Sequence changes in a nanobody designed against ferredoxin-thioredoxin reductase

The target is the catalytic chain of ferredoxin-thioredoxin reductase from Synechocystis sp.

Target sequence: MTSSDTQNNKTLAAMKNFAEQYAKRTDTYFCSDLSVTAVVIEGLARHKEELGSPLCPCRHYEDKEAEVKNTFWNCPCVPMRERKECHCMLFLTPDNDFAGDAQDIPMETLEEVKASMA

Starting nanobody, numbered sequentially rather than by an antibody scheme: QVQLQESGGGLVQPGGSLRLSCAASGFTFRYSIMSWVRQAPGEGREWVSSILMNGRLTYYADSVKGRFTIARDNVKNTLYLLMDSLKSDDTAVYYCARNRYGIDGPDSWGQGTQVTVSS

Predicted structure:
């Protein structure tokens, strides 16, 4: 495993842990298909590595560095904190059509989805 | 294999309308952010519009706001771009694109469909 791969896995694990803890704290659930959850966590990890903050991966930004400084879309974004409104389908209220029953995702699932998207 | 096949382009007069379609296969469409990008002759690629997985949130370049509508059908695995009030500046090859980790990073796109707006 290269140094770059090792650092990426640490950031991915950190974003996984964040997502699991936040879902539990807010009584929200991951998508019924955990591959969606995995894609979003990968996106958060990539933004954390590239930008220093977990800027929402599900939006177009004219200037990502400015958005990181503004903080509004840094996960958990203002819409999520205020209204439980997650634009990535990462944190879903139980009545959401896409909500599953899980608040945990195996690290192996994250790694498998990342590999299948390469 | 990721496959994206655009259709619906053609020649239209200024002020006209077109509907572009993109048939998607080889990946889980409903879990992907999808985008339209375009490339005019002699220009770089220009992001046009993106739509989130659930179809409820849409984003547009300033140059097309109010004239273009992006939509998706997650049952048919199809992405659409409804283009109204077309202008000569909209002349380009339009590409359907899949974004893996964010709207600004497409990783797959199709062969494109030509849209030509001329009087």
């Amino acid at each position: 495993m290269t140094s770059s791969d090792t650092q990426n896995n640490k950031t991915l694990a950190a974003m996984k842990n964040f997502a699991e803890q936040y879902a539990k704290r807010t009584d929200t659930y991951f998508c019924s298909d955990l591959s969606v959850t995995a894609v979003v966590i990968e996106g958060l990890a990539r933004h954390k590595e590239e930008l220093g903050s977990p800027l929402c991966p599900c939006r177009h930004y004219e200037d990502k560095e400015a958005e990181v400084k503004n903080t509004f879309w840094n996960c958990p974004c203002v819409p999520m904190r205020e209204r439980k409104e997650c634009h990535c389908m990462l944190f879903l209220t139980p009545d959401n059509d896409f909500a599953g029953d899980a608040q945990d995702i195996p690290m192996e699932t994250l790694e498998e989805v990342k590999a299948s998207m390469a | 294999q990721v496959q994206l096949q655009e259709s619906g382009g053609g020649l239209v007069q200024p002020g006209g309308s077109l509907r572009l379609s993109c048939a998607a296969s080889g990946f889980t469409f409903r879990y992907s952010i999808m985008s339209w990008v375009r490339q005019a002759p002699g220009e770089g690629r220009e992001w046009v519009s993106s739509i989130l997985m659930n179809g409820r949130l849409t984003y547009y370049a300033d140059s097309v706001k109010g004239r273009f509508t992006i939509a998706r059908d997650n049952v048919k695995n199809t992405l659409y771009l409804l283009m109204d009030s077309l202008k000569s500046d909209d002349t380009a090859v339009y590409y359907c694109a899949r974004n893996r980790y964010g709207i600004d990073g497409p990783d797959s796109w199709g062969q494109g469909t030509q849209v030509t707006v001329s009087s």

All structures are predicted, and each swap's effect is judged from the computed interface rather than measured.

The first step, M53W in the binder's CDR2, performs on a par with the starting design in silico and is not kept. Methionine only grazes target V40, whereas tryptophan lies against target V36, V39, V40 and C58. A large ring is a natural match for this nonpolar patch, so the contacts do not explain the lack of gain.

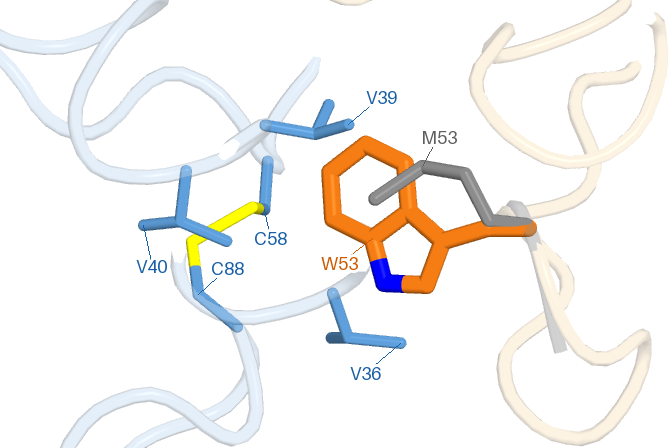
M53W beside target V36, V39, V40 and C58, with the old side chain gray, the new one orange and target residues blue. In every panel, a dashed line is a polar contact in that particular model; the text goes by what most predictions agree on, which may be fewer bonds.

R30K, in CDR1, also matches the starting design and is set aside. Arginine sits at the edge of contact with target D33, and the shorter lysine finds no consistent partner. This conservative swap probably has little to disturb.

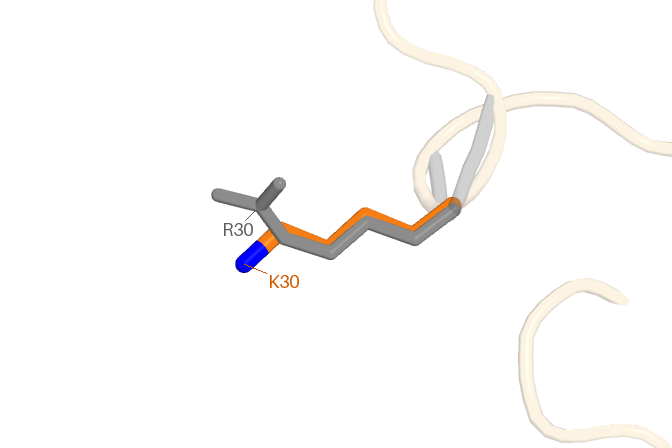
R30K, with no target residue near enough to be drawn.

In CDR3, R100L makes no appreciable difference and is dropped. Arginine rests on target M117 and hydrogen bonds to its backbone, but lies near the like charge of target R46. Leucine contacts target V39 and M117 in a shifted pose. Relief from repulsion may offset the lost hydrogen bond.

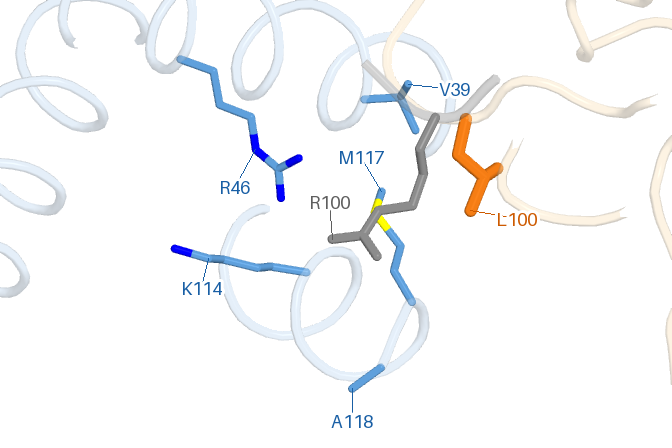
R100L with target V39, R46 and M117.

The CDR3 swap I103S ties with the starting design, which stays in place. Isoleucine leans on target C58 and R59. The small, polar serine instead hydrogen bonds to target H47 and pairs its backbone with those of target P57 and R59, apparently an even exchange of nonpolar contact for hydrogen bonding.

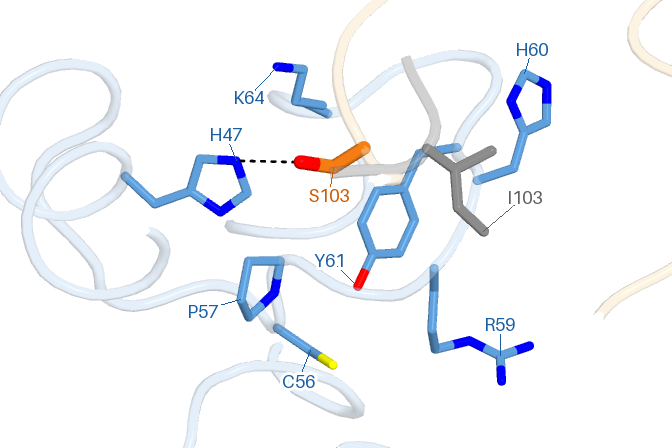
I103S with target H47, P57, R59, Y61 and K64.

Y101I, also in CDR3, leaves performance level and is not adopted. Tyrosine lies along target E42, G43 and R46, while isoleucine settles on the more hydrophobic target V39, V40, P57 and C58. The pose shifts, and binder W47, L52 and R100 each lose a contact, which may cancel any benefit.

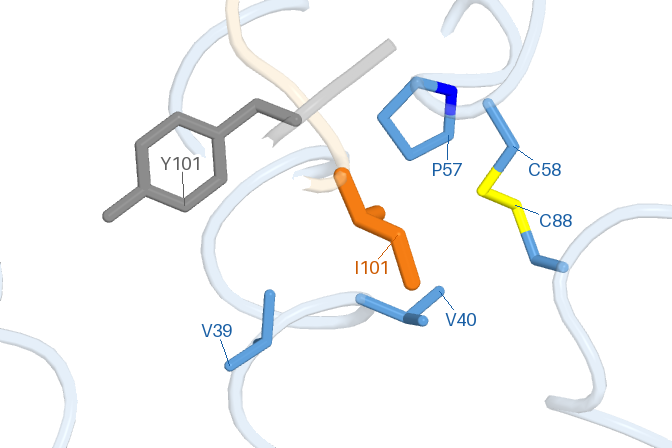
Y101I with target V39, V40, P57 and C58.

L57N/G102R, spanning CDR2 and CDR3, outperforms the starting design in silico and becomes the best design so far. Binder position 57 trades contact with target H87 for target M89. Glycine at 102 hardly reaches target P57, but arginine extends across target R46, H47 and P57 and forms a salt bridge with target E50, despite the nearby positive charges of target R46 and K64. Filling this space plausibly helps, although the step does not separate the swaps.

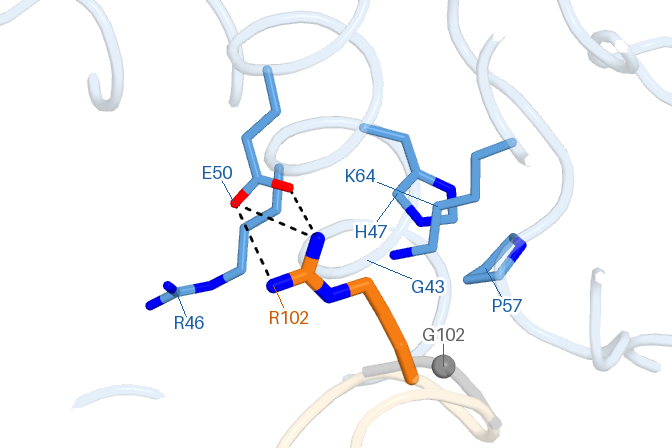
G102R with target R46, H47, E50, P57 and K64.

R56L/D104A, in the same two loops, underperforms the best design so far by a wide margin and is rejected. Beforehand, binder R56 rests on target F98, and binder D104 touches target H60 and pairs with the charge of target K64. Alanine cannot make that salt bridge, but the variant has no reliably predicted placement, so neither its contacts nor the responsible swap can be identified.

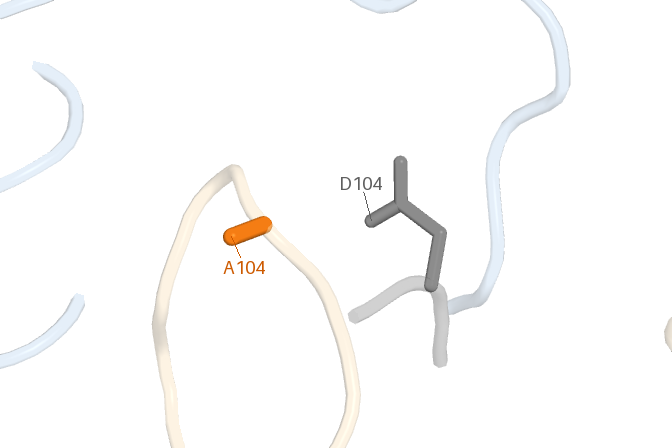
D104A, with no target residue within drawing range.

With Y101F in CDR3, the binder is comparable to the best design so far, and tyrosine stays. Tyrosine here contacts target E42, R46, K114 and M117 and hydrogen bonds to the K114 backbone. Lacking the hydroxyl, phenylalanine lies on target V39, G43, P57 and C58 in an altered pose. As with isoleucine, a nonpolar side chain seems to find an alternative site of similar value.

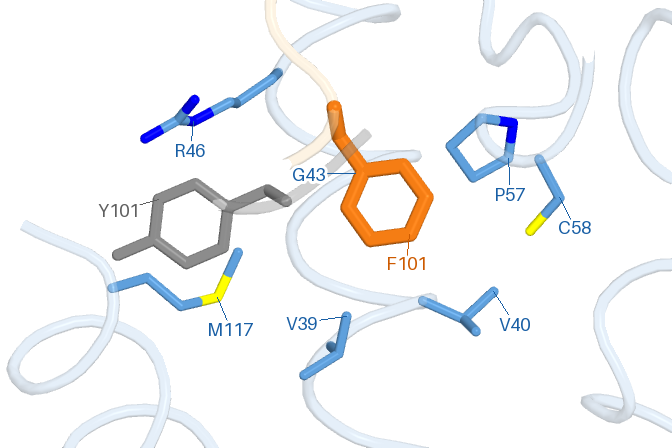
Y101F with target V39, G43, P57 and C58.

S32T/R102G, in CDR1 and CDR3, underperforms in silico and is discarded. Serine at 32 only brushes target M117, and threonine makes no lasting contact. Glycine at 102 gives up the salt bridge to target E50 and most contact with target R46, H47 and P57, while binder D104 loses its bridge to target K64. Removing the arginine is the likelier cause, though it is not tested alone.

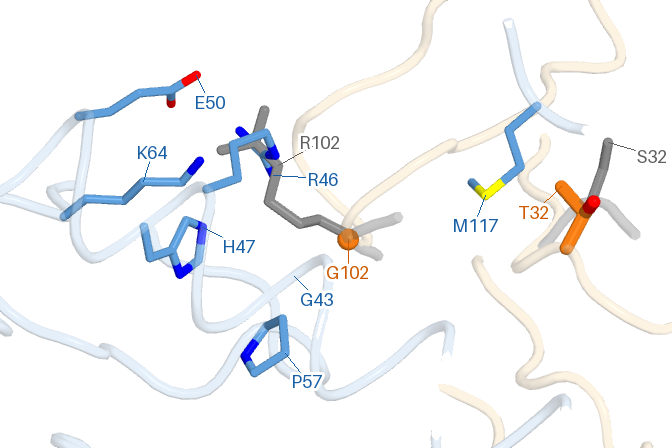
S32T/R102G with target R46, H47, E50, P57 and M117.

The CDR2 swap N54H outperforms the best design so far and is carried forward. Asparagine touches only target V36, whereas the histidine ring also reaches target M89 and F98. Broader coverage of this hydrophobic cluster probably accounts for the gain, perhaps aided by a new hydrogen bond from binder R30 to target S35 and contact between binder Y31 and target V113.

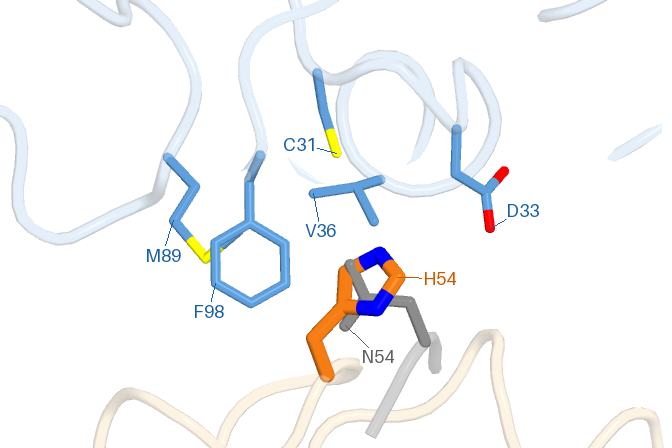
N54H with target V36, M89 and F98.

Y59E/G105N, in CDR2 and CDR3, strongly outperforms in silico, and both swaps are kept. Tyrosine at binder position 59 hydrogen bonds to the backbone of target H87. Glutamate instead forms a salt bridge with target R59 and a hydrogen bond to the backbone of target H60. At 105, where glycine has no steady partner, asparagine hydrogen bonds to target K64, while binder D104 exchanges its bridge to that lysine for a hydrogen bond to target H60. Both new side chains suit this basic loop, and neither can be credited alone.

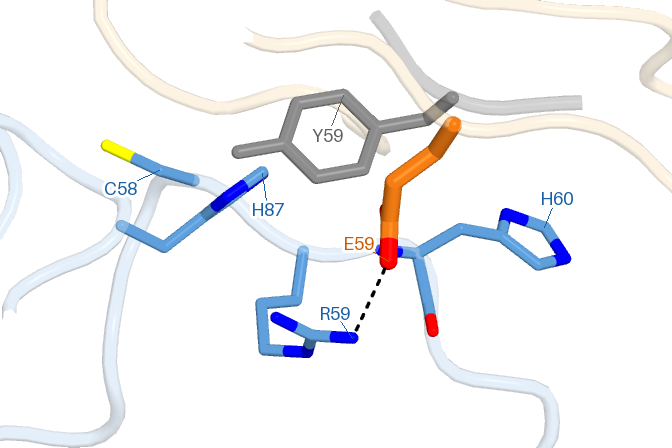
Y59E with target R59, H60 and H87.

N57Y/I103M, again in CDR2 and CDR3, runs level with the best design so far and is not retained. Tyrosine at 57 stays against target H87 but replaces asparagine's hydrogen bond to that residue's backbone with one to target R59. Methionine at 103 reproduces isoleucine's backbone pairing with target P57 and its contacts with target C58, R59 and H60. The similar contacts fit the unchanged outcome.

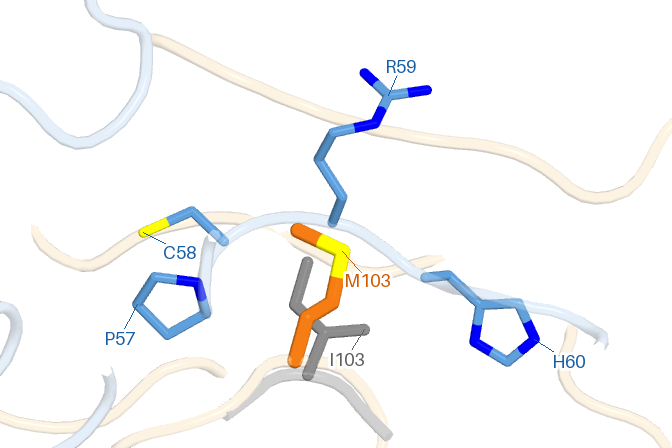
I103M with target P57, C58, R59 and H60.

N57L/R100E, in the same loops, underperforms heavily and is abandoned. Leucine at 57 touches target H87 and M89 but cannot supply asparagine's hydrogen bond to the H87 backbone. Glutamate at 100 gains a salt bridge with target R46 while losing arginine's hold on target M117, and binder R30 loses its bridge to target D33. Either swap could be responsible, and the new charge pair is evidently not enough to compensate.

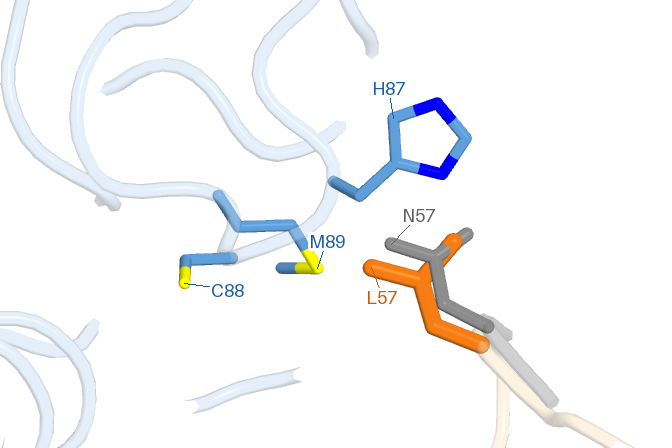
N57L with target H87, C88 and M89.

H54M in CDR2 outperforms in silico and joins the best design so far. Methionine preserves histidine's contacts with target V36, M89 and F98 and touches target C31 in place of D33. A flexible, nonpolar side chain probably fits this largely hydrophobic cluster better than a polar ring does.

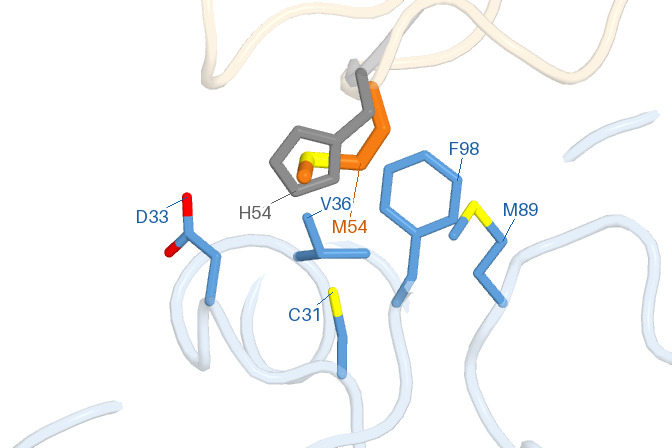
H54M with target C31, D33, V36, M89 and F98.

With M53S/R102G, in CDR2 and CDR3, the binder greatly underperforms the best design so far, and neither swap is kept. Methionine at 53 covers target V36 and V39, whereas serine scarcely reaches V36. Glycine at 102 again vacates the surface around target R46, H47 and E50. Lost contact at both sites is a reasonable explanation, with the share of each unknown.

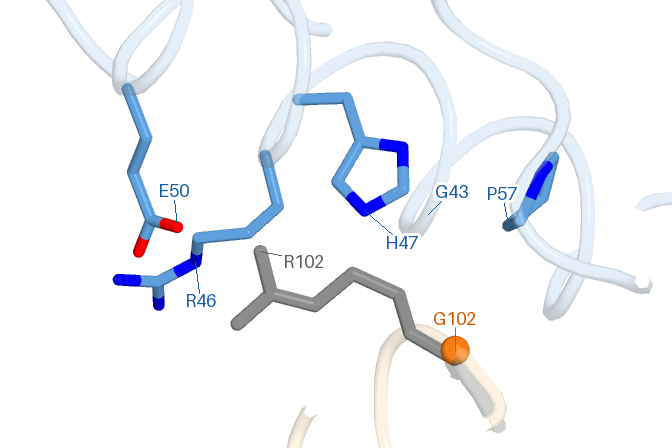
R102G with target G43, R46, H47, E50 and P57.

R102M in CDR3 is on a par with the best design so far, so arginine remains. Methionine still lies on target R46 and H47, but has neither the salt bridge to target E50 nor a like charge near target R46 and K64. This suggests that a long side chain matters more here than a positive charge, whose attraction and repulsion may roughly balance.

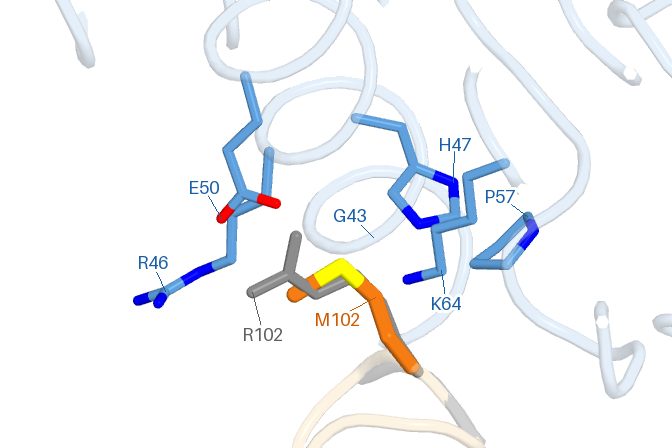
R102M with target R46, H47, E50 and K64.

M54N/R102G, in CDR2 and CDR3, underperforms by a large margin in silico and is rejected. Asparagine at 54 retains target M89 and F98 but loses target C31 and V36, and glycine at 102 keeps only a glancing contact with target P57. Binder Y31 also leaves target V113 and M117. The result agrees with earlier trends at both positions without apportioning the loss.

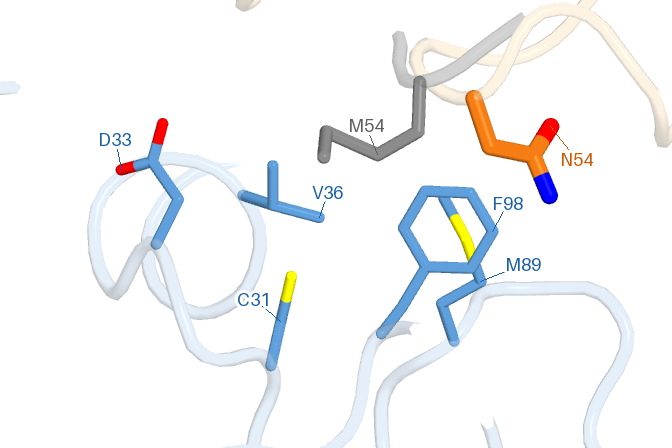
M54N with target C31, V36, M89 and F98.

The best design overall carries N54M/L57N/Y59E/G102R/G105N. It far outperforms the starting design in silico, and its interface is predicted with confidence.

Final nanobody: QVQLQESGGGLVQPGGSLRLSCAASGFTFRYSIMSWVRQAPGEGREWVSSILMMGRNTEYADSVKGRFTIARDNVKNTLYLLMDSLKSDDTAVYYCARNRYRIDNPDSWGQGTQVTVSS

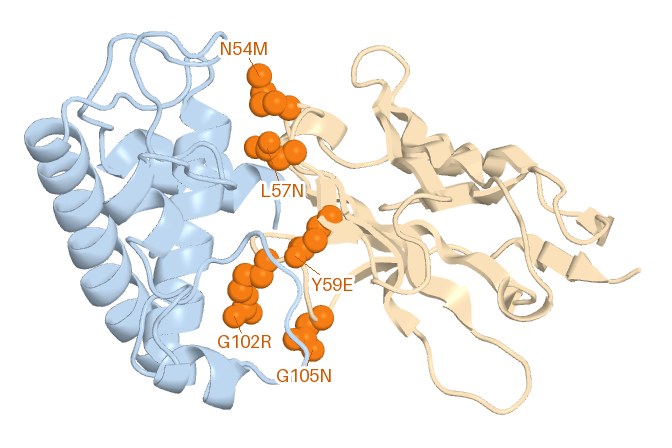
The final complex, with the target pale blue, the binder pale orange and side chains that differ from the start as orange spheres.

The predictions favor a binder whose interface is carried mainly by CDR2 and CDR3, supported by binder R30, Y31 and W47. The clearest preference, established by single swaps, is at binder position 54, where methionine surpasses histidine and histidine surpasses asparagine against target V36, M89 and F98. Position 102 appears to want a long side chain over target R46 and H47, with arginine and methionine serving about equally. Along the target loop from R59 to K64, the predictions favor acidic and hydrogen-bonding partners, supplied by binder E59 and N105, which are tested only together, and the original D104. At 57, the favored design has an asparagine bonded to the backbone of target H87, although tyrosine is tolerated alongside I103M.

Binder positions 30, 53, 100, 101 and 103 accept the single swaps tried without improving, so added contacts alone do not guarantee better predicted binding. The predictions argue against returning 102 to glycine, which underperforms in every pairing tried, especially with a small polar residue at 53 or 54. They also disfavor R56L/D104A and N57L/R100E, pairs that replace side chains contacting target F98, H60, K64, H87 and M117.